# Minibinder design against bacterial 2-C-methyl-D-erythritol 2,4-cyclodiphosphate synthase

Target sequence: MSDLRIGLGVDAHALEEGVPLVLGGVHIDHPRGLAGHSDGDVIAHALADALLGAAGLADIGALFPSDDERYRGADSLELLAEAYRRVREAGYELVNADCVLVGQQPKIALHREEMRRLLAAALGVEAGRVNVRATTTDRLGFTGRGEGLAAEAVALLRR

Starting binder: MSIREQILEILREKYGVEESEISALIVLEVVVDEEDALSVLIAYRGKYFHAYIKDSGKMTLFYSASREIREAKNLDELVEALIEIARR

In silico complex, binder last:
């Protein structure tokens, strides 16, 4: 009998001028990128938290503190891969995940397939197990004002 | 010879990096700025690199942890940039 676990991850970062933008492992040519001490990949971070949450583990910030020498200089796909390794060590495997980017710009429709393949590759799973979508908040809130981007991810694990 | 095979050959021949040391090498056909290109993910020494190889011959390497962007004129330069960052 399968033991199914579901997890949710949410992450948000401010947009800053002159910072390179990374989303879902893809470098997107855009005048603003996401602030942070790493690459600011809000999609990868939300997915990592969804995986960890589904496994009953601590969130990405608790497991991979920014001031920890071992994780200094690590990129978000690297952290995502390590998060899933710990999920596997806990005895779970991914069934599927769904990631949603929330914001006005940039539009990511043309990068969607690239993102889901890169995220799946970092996890070592079939591309069909990871989805990436986007939506706006119809100009409402900080995402609607273009102040930042948010991501939400859901992951289903089995054991 | 595929782009995957060419990258692996340069890594082995010029830098002594064996294929077993590359934990991911994914090549996808994409369209970037209305131009056909290859999107390449390379994982080496726990570092993930993203590259575009455009049909025009323009190549970029992106290392996201430091947000470094390197331009290259050919695969030799692209791999050289990757190795420089990876061996820091």
């Amino acid at each position: 009998m399968s033991d199914l676990r579901i997890g949710l991850g949410v992450d948000a970062h401010a947009l800053e001028e002159g910072v390179p933008l990374v989303l879902g492992g893809v470098h997107i040519d855009h005048p603003r990128g996401l602030a942070g001490h790493s690459d600011g990949d809000v999609i990868a971070h939300a997915l990592a938290d969804a995986l960890l949450g589904a496994a009953g583990l601590a969130d990405i910030g608790a497991l991979f503190p920014s001031d920890d020498e071992r994780y200094r200089g690590a990129d978000s796909l690297e952290l995502l891969a390590e998060a899933y390794r710990r999920v596997r060590e806990a005895g779970y495997e991914l069934v599927n995940a769904d990631c949603v980017l929330v914001g006005q710009q940039p539009k990511i429709a043309l990068h969607r397939e690239e993102m889901r393949r890169l995220l799946a590759a970092a996890l070592g799973v079939e591309a069909g197990r990871v989805n990436v979508r986007a939506t706006t908040t119809d100009r409402l809130g900080f995402t609607g004002r273009g102040e930042g981007l948010a991501a939400e991810a859901v992951a289903l694990l089995r054991r | 010879m595929s782009i995957r095979e060419q990258i692996l050959e340069i890594l082995r021949e010029k830098y002594g990096v064996e294929e077993s040391e590359i934990s991911a090498l994914i090549v996808l056909e994409v369209v970037v700025d209305e131009e056909d290109a290859l999107s390449v993910l390379i994982a080496y020494r726990g570092k993930y690199f993203h590259a575009y190889i455009k049909d025009s011959g323009k190549m970029t390497l992106f290392y996201s942890a430091s947000r470094e962007i390197r331009e290259a004129k050919n695969l030799d330069e692209l791999v050289e940039a990757l190795i420089e960052i990876a061996r820091r």

All structures and changes in binding described here are computed predictions, not measurements.

## Contacts around the target's Asp75 and Glu114

Round 1 changes the binder's leucine 28 to isoleucine and tyrosine 48 to isoleucine, and is computed to be strongly unfavorable. In the starting design, Leu28 rests against the target's Glu114 and Arg117, while Tyr48 lies across Asp75, Leu77, Glu78 and Ala122 and makes a backbone hydrogen bond with Asp75. The variant cannot be placed reliably, and the start remains the incumbent, the best design so far.

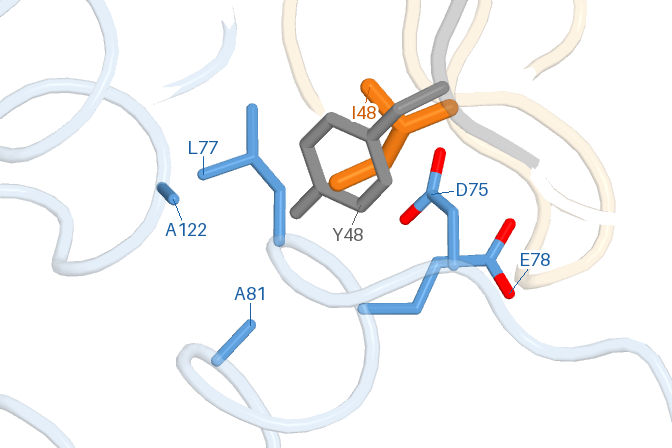
Tyrosine 48 to isoleucine near the target's Asp75, Leu77 and Glu78, with the old side chain gray, the new one orange and target residues blue. Here and below, any dashes link polar atoms that lie close in one sampled model; the text goes by what most predictions agree on, which may be fewer bonds.

Round 2 pairs tyrosine 48 to leucine with alanine 65 to arginine. This is computed to be highly unfavorable, with no dependable bound structure. Leucine lacks the ring's broad face, and arginine may crowd the spot where Ala65, in a binder loop, meets the target's Gly73, Ala74 and Asp75. Either could be responsible.

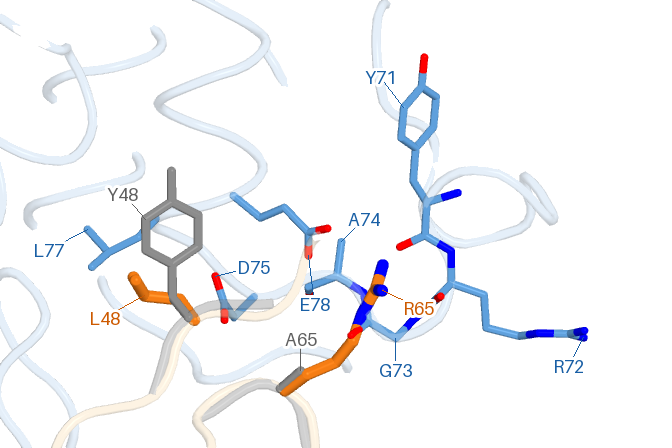
Tyrosine 48 to leucine and alanine 65 to arginine, overlaid on the earlier pose near the target's Gly73, Asp75 and Leu77.

Valine 30 to proline and serine 64 to arginine, in round 3, are together computed to be very unfavorable. Val30 only grazes the target's Glu114, but proline tends to disrupt a strand. Ser64 sits against the target's Val22 and hydrogen-bonds to Asp39 and Asp75. Arginine would complement those charges but may be too long to fit, and the variant's placement is uncertain.

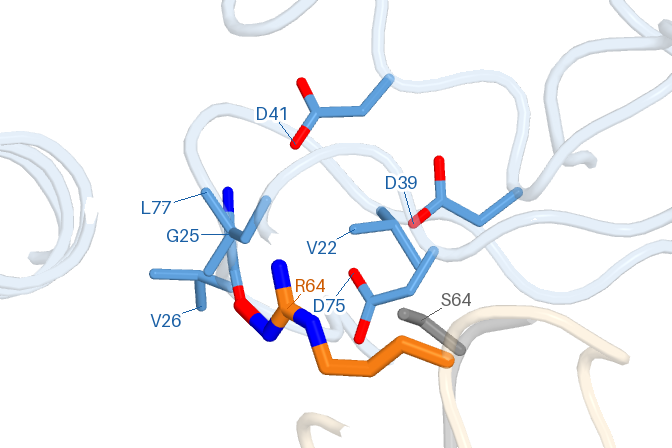
Serine 64 to arginine, with the target's Val22, Asp39 and Asp75.

In round 4, tyrosine 48 to arginine with isoleucine 69 to lysine is computed to be unfavorable. Both substitutions put flexible, charged chains at packing positions: Tyr48 covers the target's Leu77 and Ala122, and Ile69 touches His27. Although the acidic Asp75 and Glu78 lie beside position 48, no convincing complex emerges.

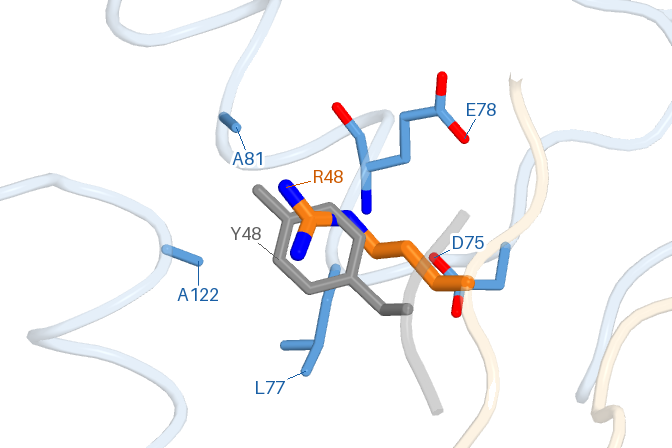
Tyrosine 48 to arginine beside the target's Asp75, Leu77 and Glu78.

Round 5 makes leucine 28 to methionine and tyrosine 52 to phenylalanine, a pair computed to be strongly unfavorable. Both original residues contact the target's Glu114. Phenylalanine lacks the hydroxyl with which Tyr52 hydrogen-bonds to it, and methionine is more flexible than leucine. With no trustworthy pose, their effects cannot be separated.

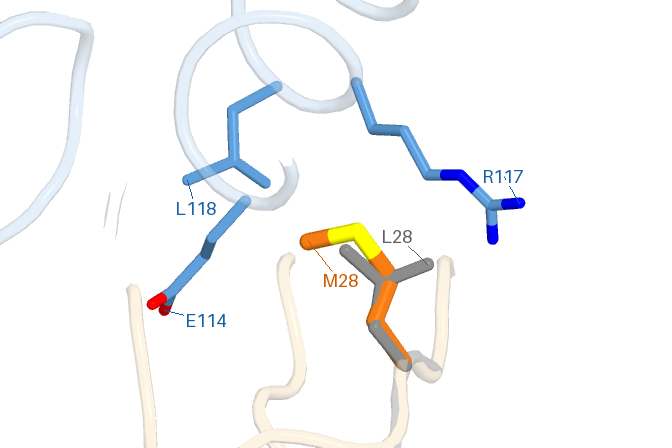
Leucine 28 to methionine, laid onto the earlier pose beside the target's Glu114, Arg117 and Leu118.

## The target's loops around Pro20 and Ser38

Round 6, phenylalanine 62 to glutamate with arginine 67 to valine, is computed to be highly unfavorable. The binder's Phe62 lies against the target's Pro20, Val22 and His27. Arg67 runs along Val19, Pro20 and Asp39 and hydrogen-bonds to the backbone of Pro20, Leu34, Ser38 and Asp39. The variant, whose position is unresolved, puts a charge by a largely nonpolar patch and removes the long hydrogen-bond donor.

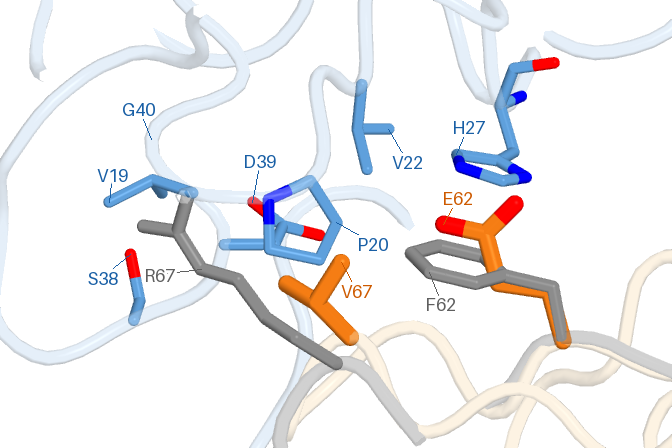
Arginine 67 to valine and phenylalanine 62 to glutamate, superposed on the earlier pose near the target's Pro20, Val22 and Asp39.

Round 7 tests arginine 67 to tyrosine alone, which is computed to be unfavorable and yields no reliable pose. Arginine's guanidinium group can donate hydrogen bonds to several backbone carbonyls at once, and its charge suits the target's nearby Asp39. A rigid ring with one hydroxyl probably cannot do the same work.

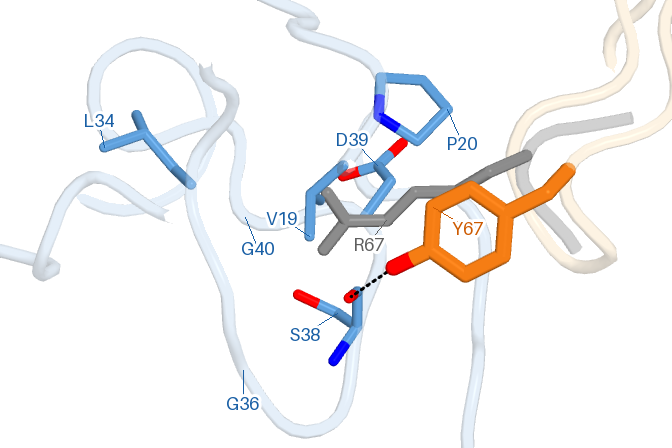
Arginine 67 to tyrosine among the target's Pro20, Leu34, Ser38 and Asp39.

## The helical surface around Leu77 and Leu118

In round 8, valine 30 to isoleucine and leucine 41 to phenylalanine are computed to be about neutral. Ile30 meets the target's Glu114 more fully than valine does, and Phe41 reaches Leu77 as well as Leu118. Meanwhile the binder's Tyr52 leaves Glu114 and hydrogen-bonds to the backbone of the target's His27. Gains and losses may cancel, and neither substitution is carried forward.

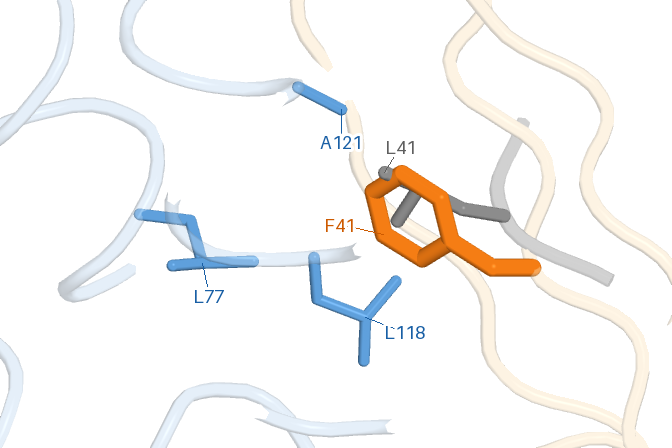
Leucine 41 to phenylalanine, with the target's Leu77, Leu118 and Ala121.

Tyrosine 48 to glycine, the only substitution in round 9, is computed to be strongly unfavorable. Glycine leaves nothing to cover the target's Leu77, Glu78 and Ala122, and its flexibility may also loosen the binder's third strand. The complex is no longer well defined, suggesting that this side chain is an anchor.

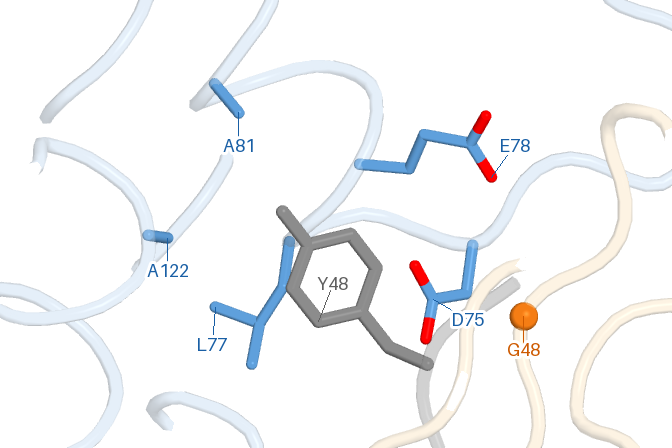
Tyrosine 48 to glycine, facing the target's Leu77, Glu78 and Ala122.

Round 10 combines leucine 28 to methionine with phenylalanine 62 to leucine, and the result is computed to be unfavorable. Both stay hydrophobic, but methionine offers a different shape to the target's Glu114 and Arg117, and leucine offers no ring to Pro20 and His27. Shape may matter as well as hydrophobicity, though the pose is too uncertain to show where.

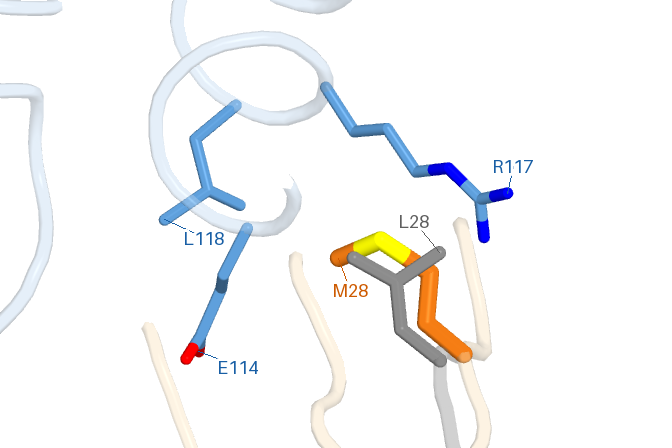
Leucine 28 to methionine next to the target's Glu114, Arg117 and Leu118.

## Glu114 and the neighboring target loops

For round 11, serine 39 to arginine with arginine 67 to methionine is computed to be very unfavorable. The binder's small Ser39 hydrogen-bonds to the target's Glu114, and arginine may not fit there despite its opposite charge. Methionine keeps much of Arg67's length but cannot donate to the target's backbone. No credible docking is found.

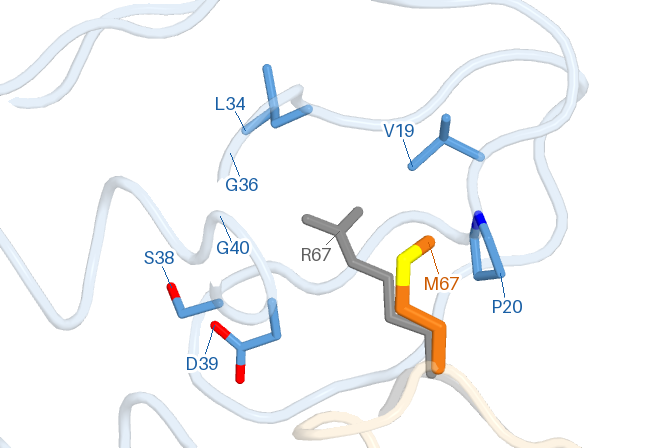
Arginine 67 to methionine, overlaid on the earlier pose by the target's Pro20, Ser38 and Asp39.

Round 12 brings tyrosine 52 to phenylalanine and arginine 67 to phenylalanine, and is computed to be strongly unfavorable. The substitutions remove the binder's donors to the target's Glu114 at one position and to the loop backbone around Ser38 at the other. Nonpolar rings could leave those groups without partners, although the variant gives no firm structure to check.

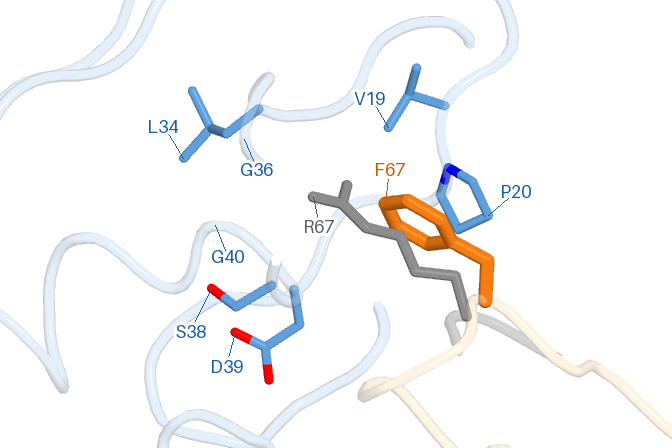
Arginine 67 to phenylalanine, laid onto the earlier pose near the target's Leu34, Ser38 and Asp39.

Round 13 changes phenylalanine 62 to tyrosine, which is computed to be favorable. The ring, on the binder's fourth strand, stays against the target's His27 but gives up Pro20 and Val22, and the binder's Ile69 loses its contact with His27. The hydroxyl forms no identified hydrogen bond to the target, so the contacts do not explain the gain. The Tyr62 design becomes the incumbent.

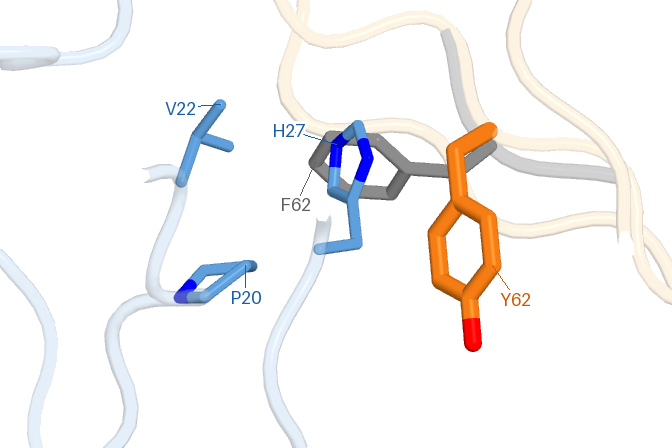
Phenylalanine 62 to tyrosine, with the target's Pro20, Val22 and His27.

On this new background, round 14 tries alanine 65 to glycine, computed to be highly unfavorable. In the incumbent, Ala65 touches the target's Asp75, while the variant has no settled position. Losing the methyl group removes some packing and may also make the binder loop that holds Ser64 too mobile.

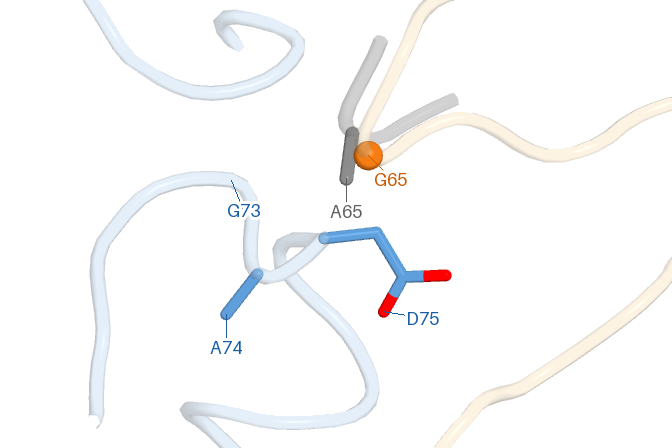
Alanine 65 to glycine beside the target's Gly73, Ala74 and Asp75.

Serine 39 to tyrosine, in round 15, is computed to be strongly unfavorable, and the binder cannot be placed with confidence. Tyrosine keeps a hydroxyl but holds it much farther from the binder's second strand than serine does. The likely reading, consistent with the arginine in round 11, is that the space by the target's Glu114 suits a short side chain.

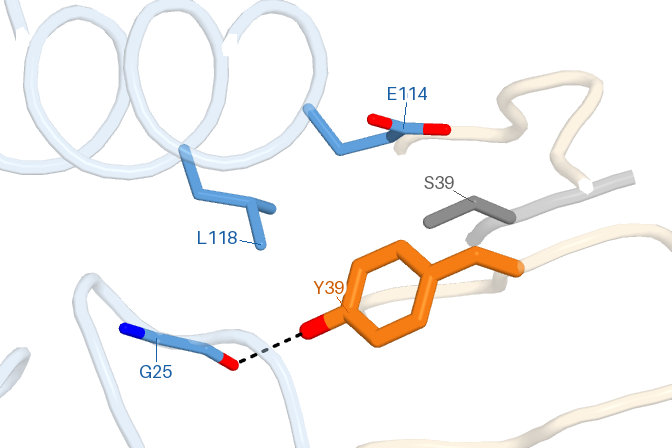
Serine 39 to tyrosine near the target's Gly25, Glu114 and Leu118.

Round 16 joins lysine 47 to isoleucine with arginine 67 to glutamate and is computed to be very unfavorable. Lys47 has no persistent target contact. In the incumbent, Arg67 lies along the target's Val19, Pro20 and Asp39 and bonds to the backbone of Leu34 and Ser38. Glutamate cannot donate those bonds and could repel Asp39, making it the likelier cause, but no reliable pose confirms this.

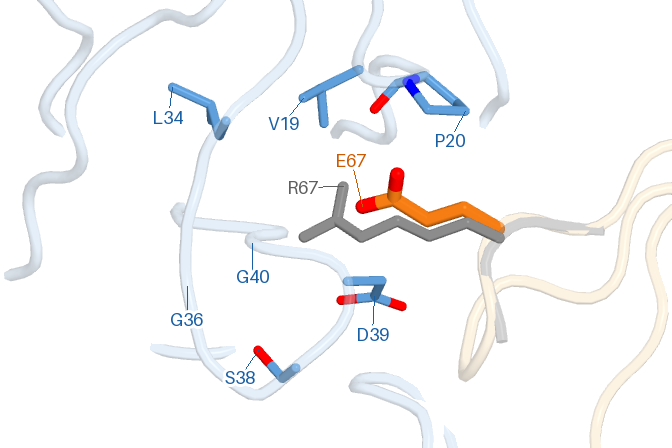
Arginine 67 to glutamate, superposed on the earlier pose among the target's Leu34, Ser38 and Asp39.

## Asp29 and the surface around Ala121 and Ala122

In round 17, aspartate 33 to serine and tyrosine 48 to phenylalanine are together computed to be strongly favorable. The binder's Asp33, in a loop, sits close to the like-charged Asp29 of the target, whereas neutral Ser33 merely brushes it. Phe48 keeps the incumbent's contacts with the target's Leu77, Glu78 and Ala122 and adds Ala81. The binder's Ile26 also gains contact with Arg117 and Leu118.

Relief of repulsion and a better-seated nonpolar ring are both plausible causes, and neither substitution is tested alone. Both join Tyr62 in the new incumbent.

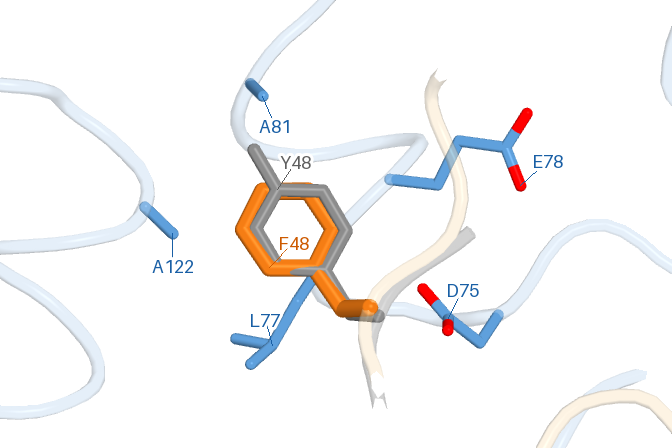
Tyrosine 48 to phenylalanine, with the target's Leu77, Glu78, Ala81 and Ala122.

Round 18 makes isoleucine 3 to valine and isoleucine 26 to valine, which is computed to be roughly neutral. Position 3, in the binder's first helix, has no lasting target contact with either residue. The shorter Val26 keeps the target's Ala121 but no longer reaches Arg117 and Leu118, suggesting that those contacts are dispensable. The incumbent is retained.

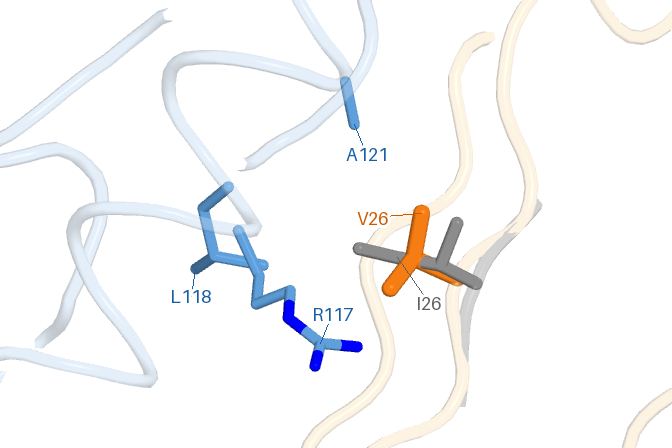
Isoleucine 26 to valine, facing the target's Arg117, Leu118 and Ala121.

## The whole interface

The best design overall is the one from round 17, carrying aspartate 33 to serine, tyrosine 48 to phenylalanine and phenylalanine 62 to tyrosine. Its interface is modelled with confidence, and its predicted binding is much better than that of the start.

Final binder: MSIREQILEILREKYGVEESEISALIVLEVVVSEEDALSVLIAYRGKFFHAYIKDSGKMTLYYSASREIREAKNLDELVEALIEIARR

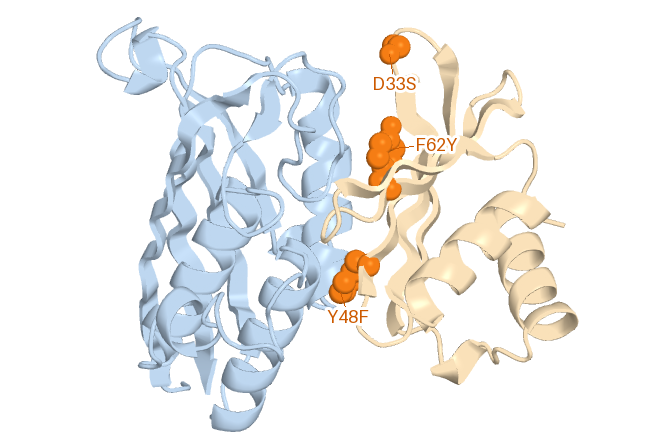
The final complex, with the target pale blue, the binder pale orange and the side chains that differ from the start as orange spheres.

## What the target wants from a binder

Against the target's helices, the predictions favor nonpolar side chains on the binder's strands. Position 48 appears to need an aromatic ring over Leu77, Glu78, Ala81 and Ala122. Phenylalanine is in the best design, while every variant with isoleucine, leucine, arginine or glycine there is computed to be unfavorable. Ile26, Leu28, Val30 and Leu41 complete this surface. Positions 26, 30 and 41 seem to tolerate modest hydrophobic changes, while Leu28 is safest kept, although it is only ever changed alongside another residue.

The target's Glu114 takes modelled hydrogen bonds from the binder's Ser39, His50 and Tyr52, and the predictions favor keeping position 39 small. His50, which also bonds to the target's His27, is untested.

Along the target's loops, they favor tyrosine at binder position 62 against His27, a compact Ser64 bonding to Asp39, and Ala65 against Ala74 and Asp75. They also favor Arg67, which in the best design rests on Pro20 and bonds to the backbone of Ser38; every variant replacing it is predicted to bind less well. A neutral residue at 33 appears to suit the nearby Asp29.

The predictions argue against glycine at 48 or 65, bulk at 39, and acidic residues facing the target's aspartates. Adding arginine simply because a target carboxylate is close brings no predicted gain in any variant tried.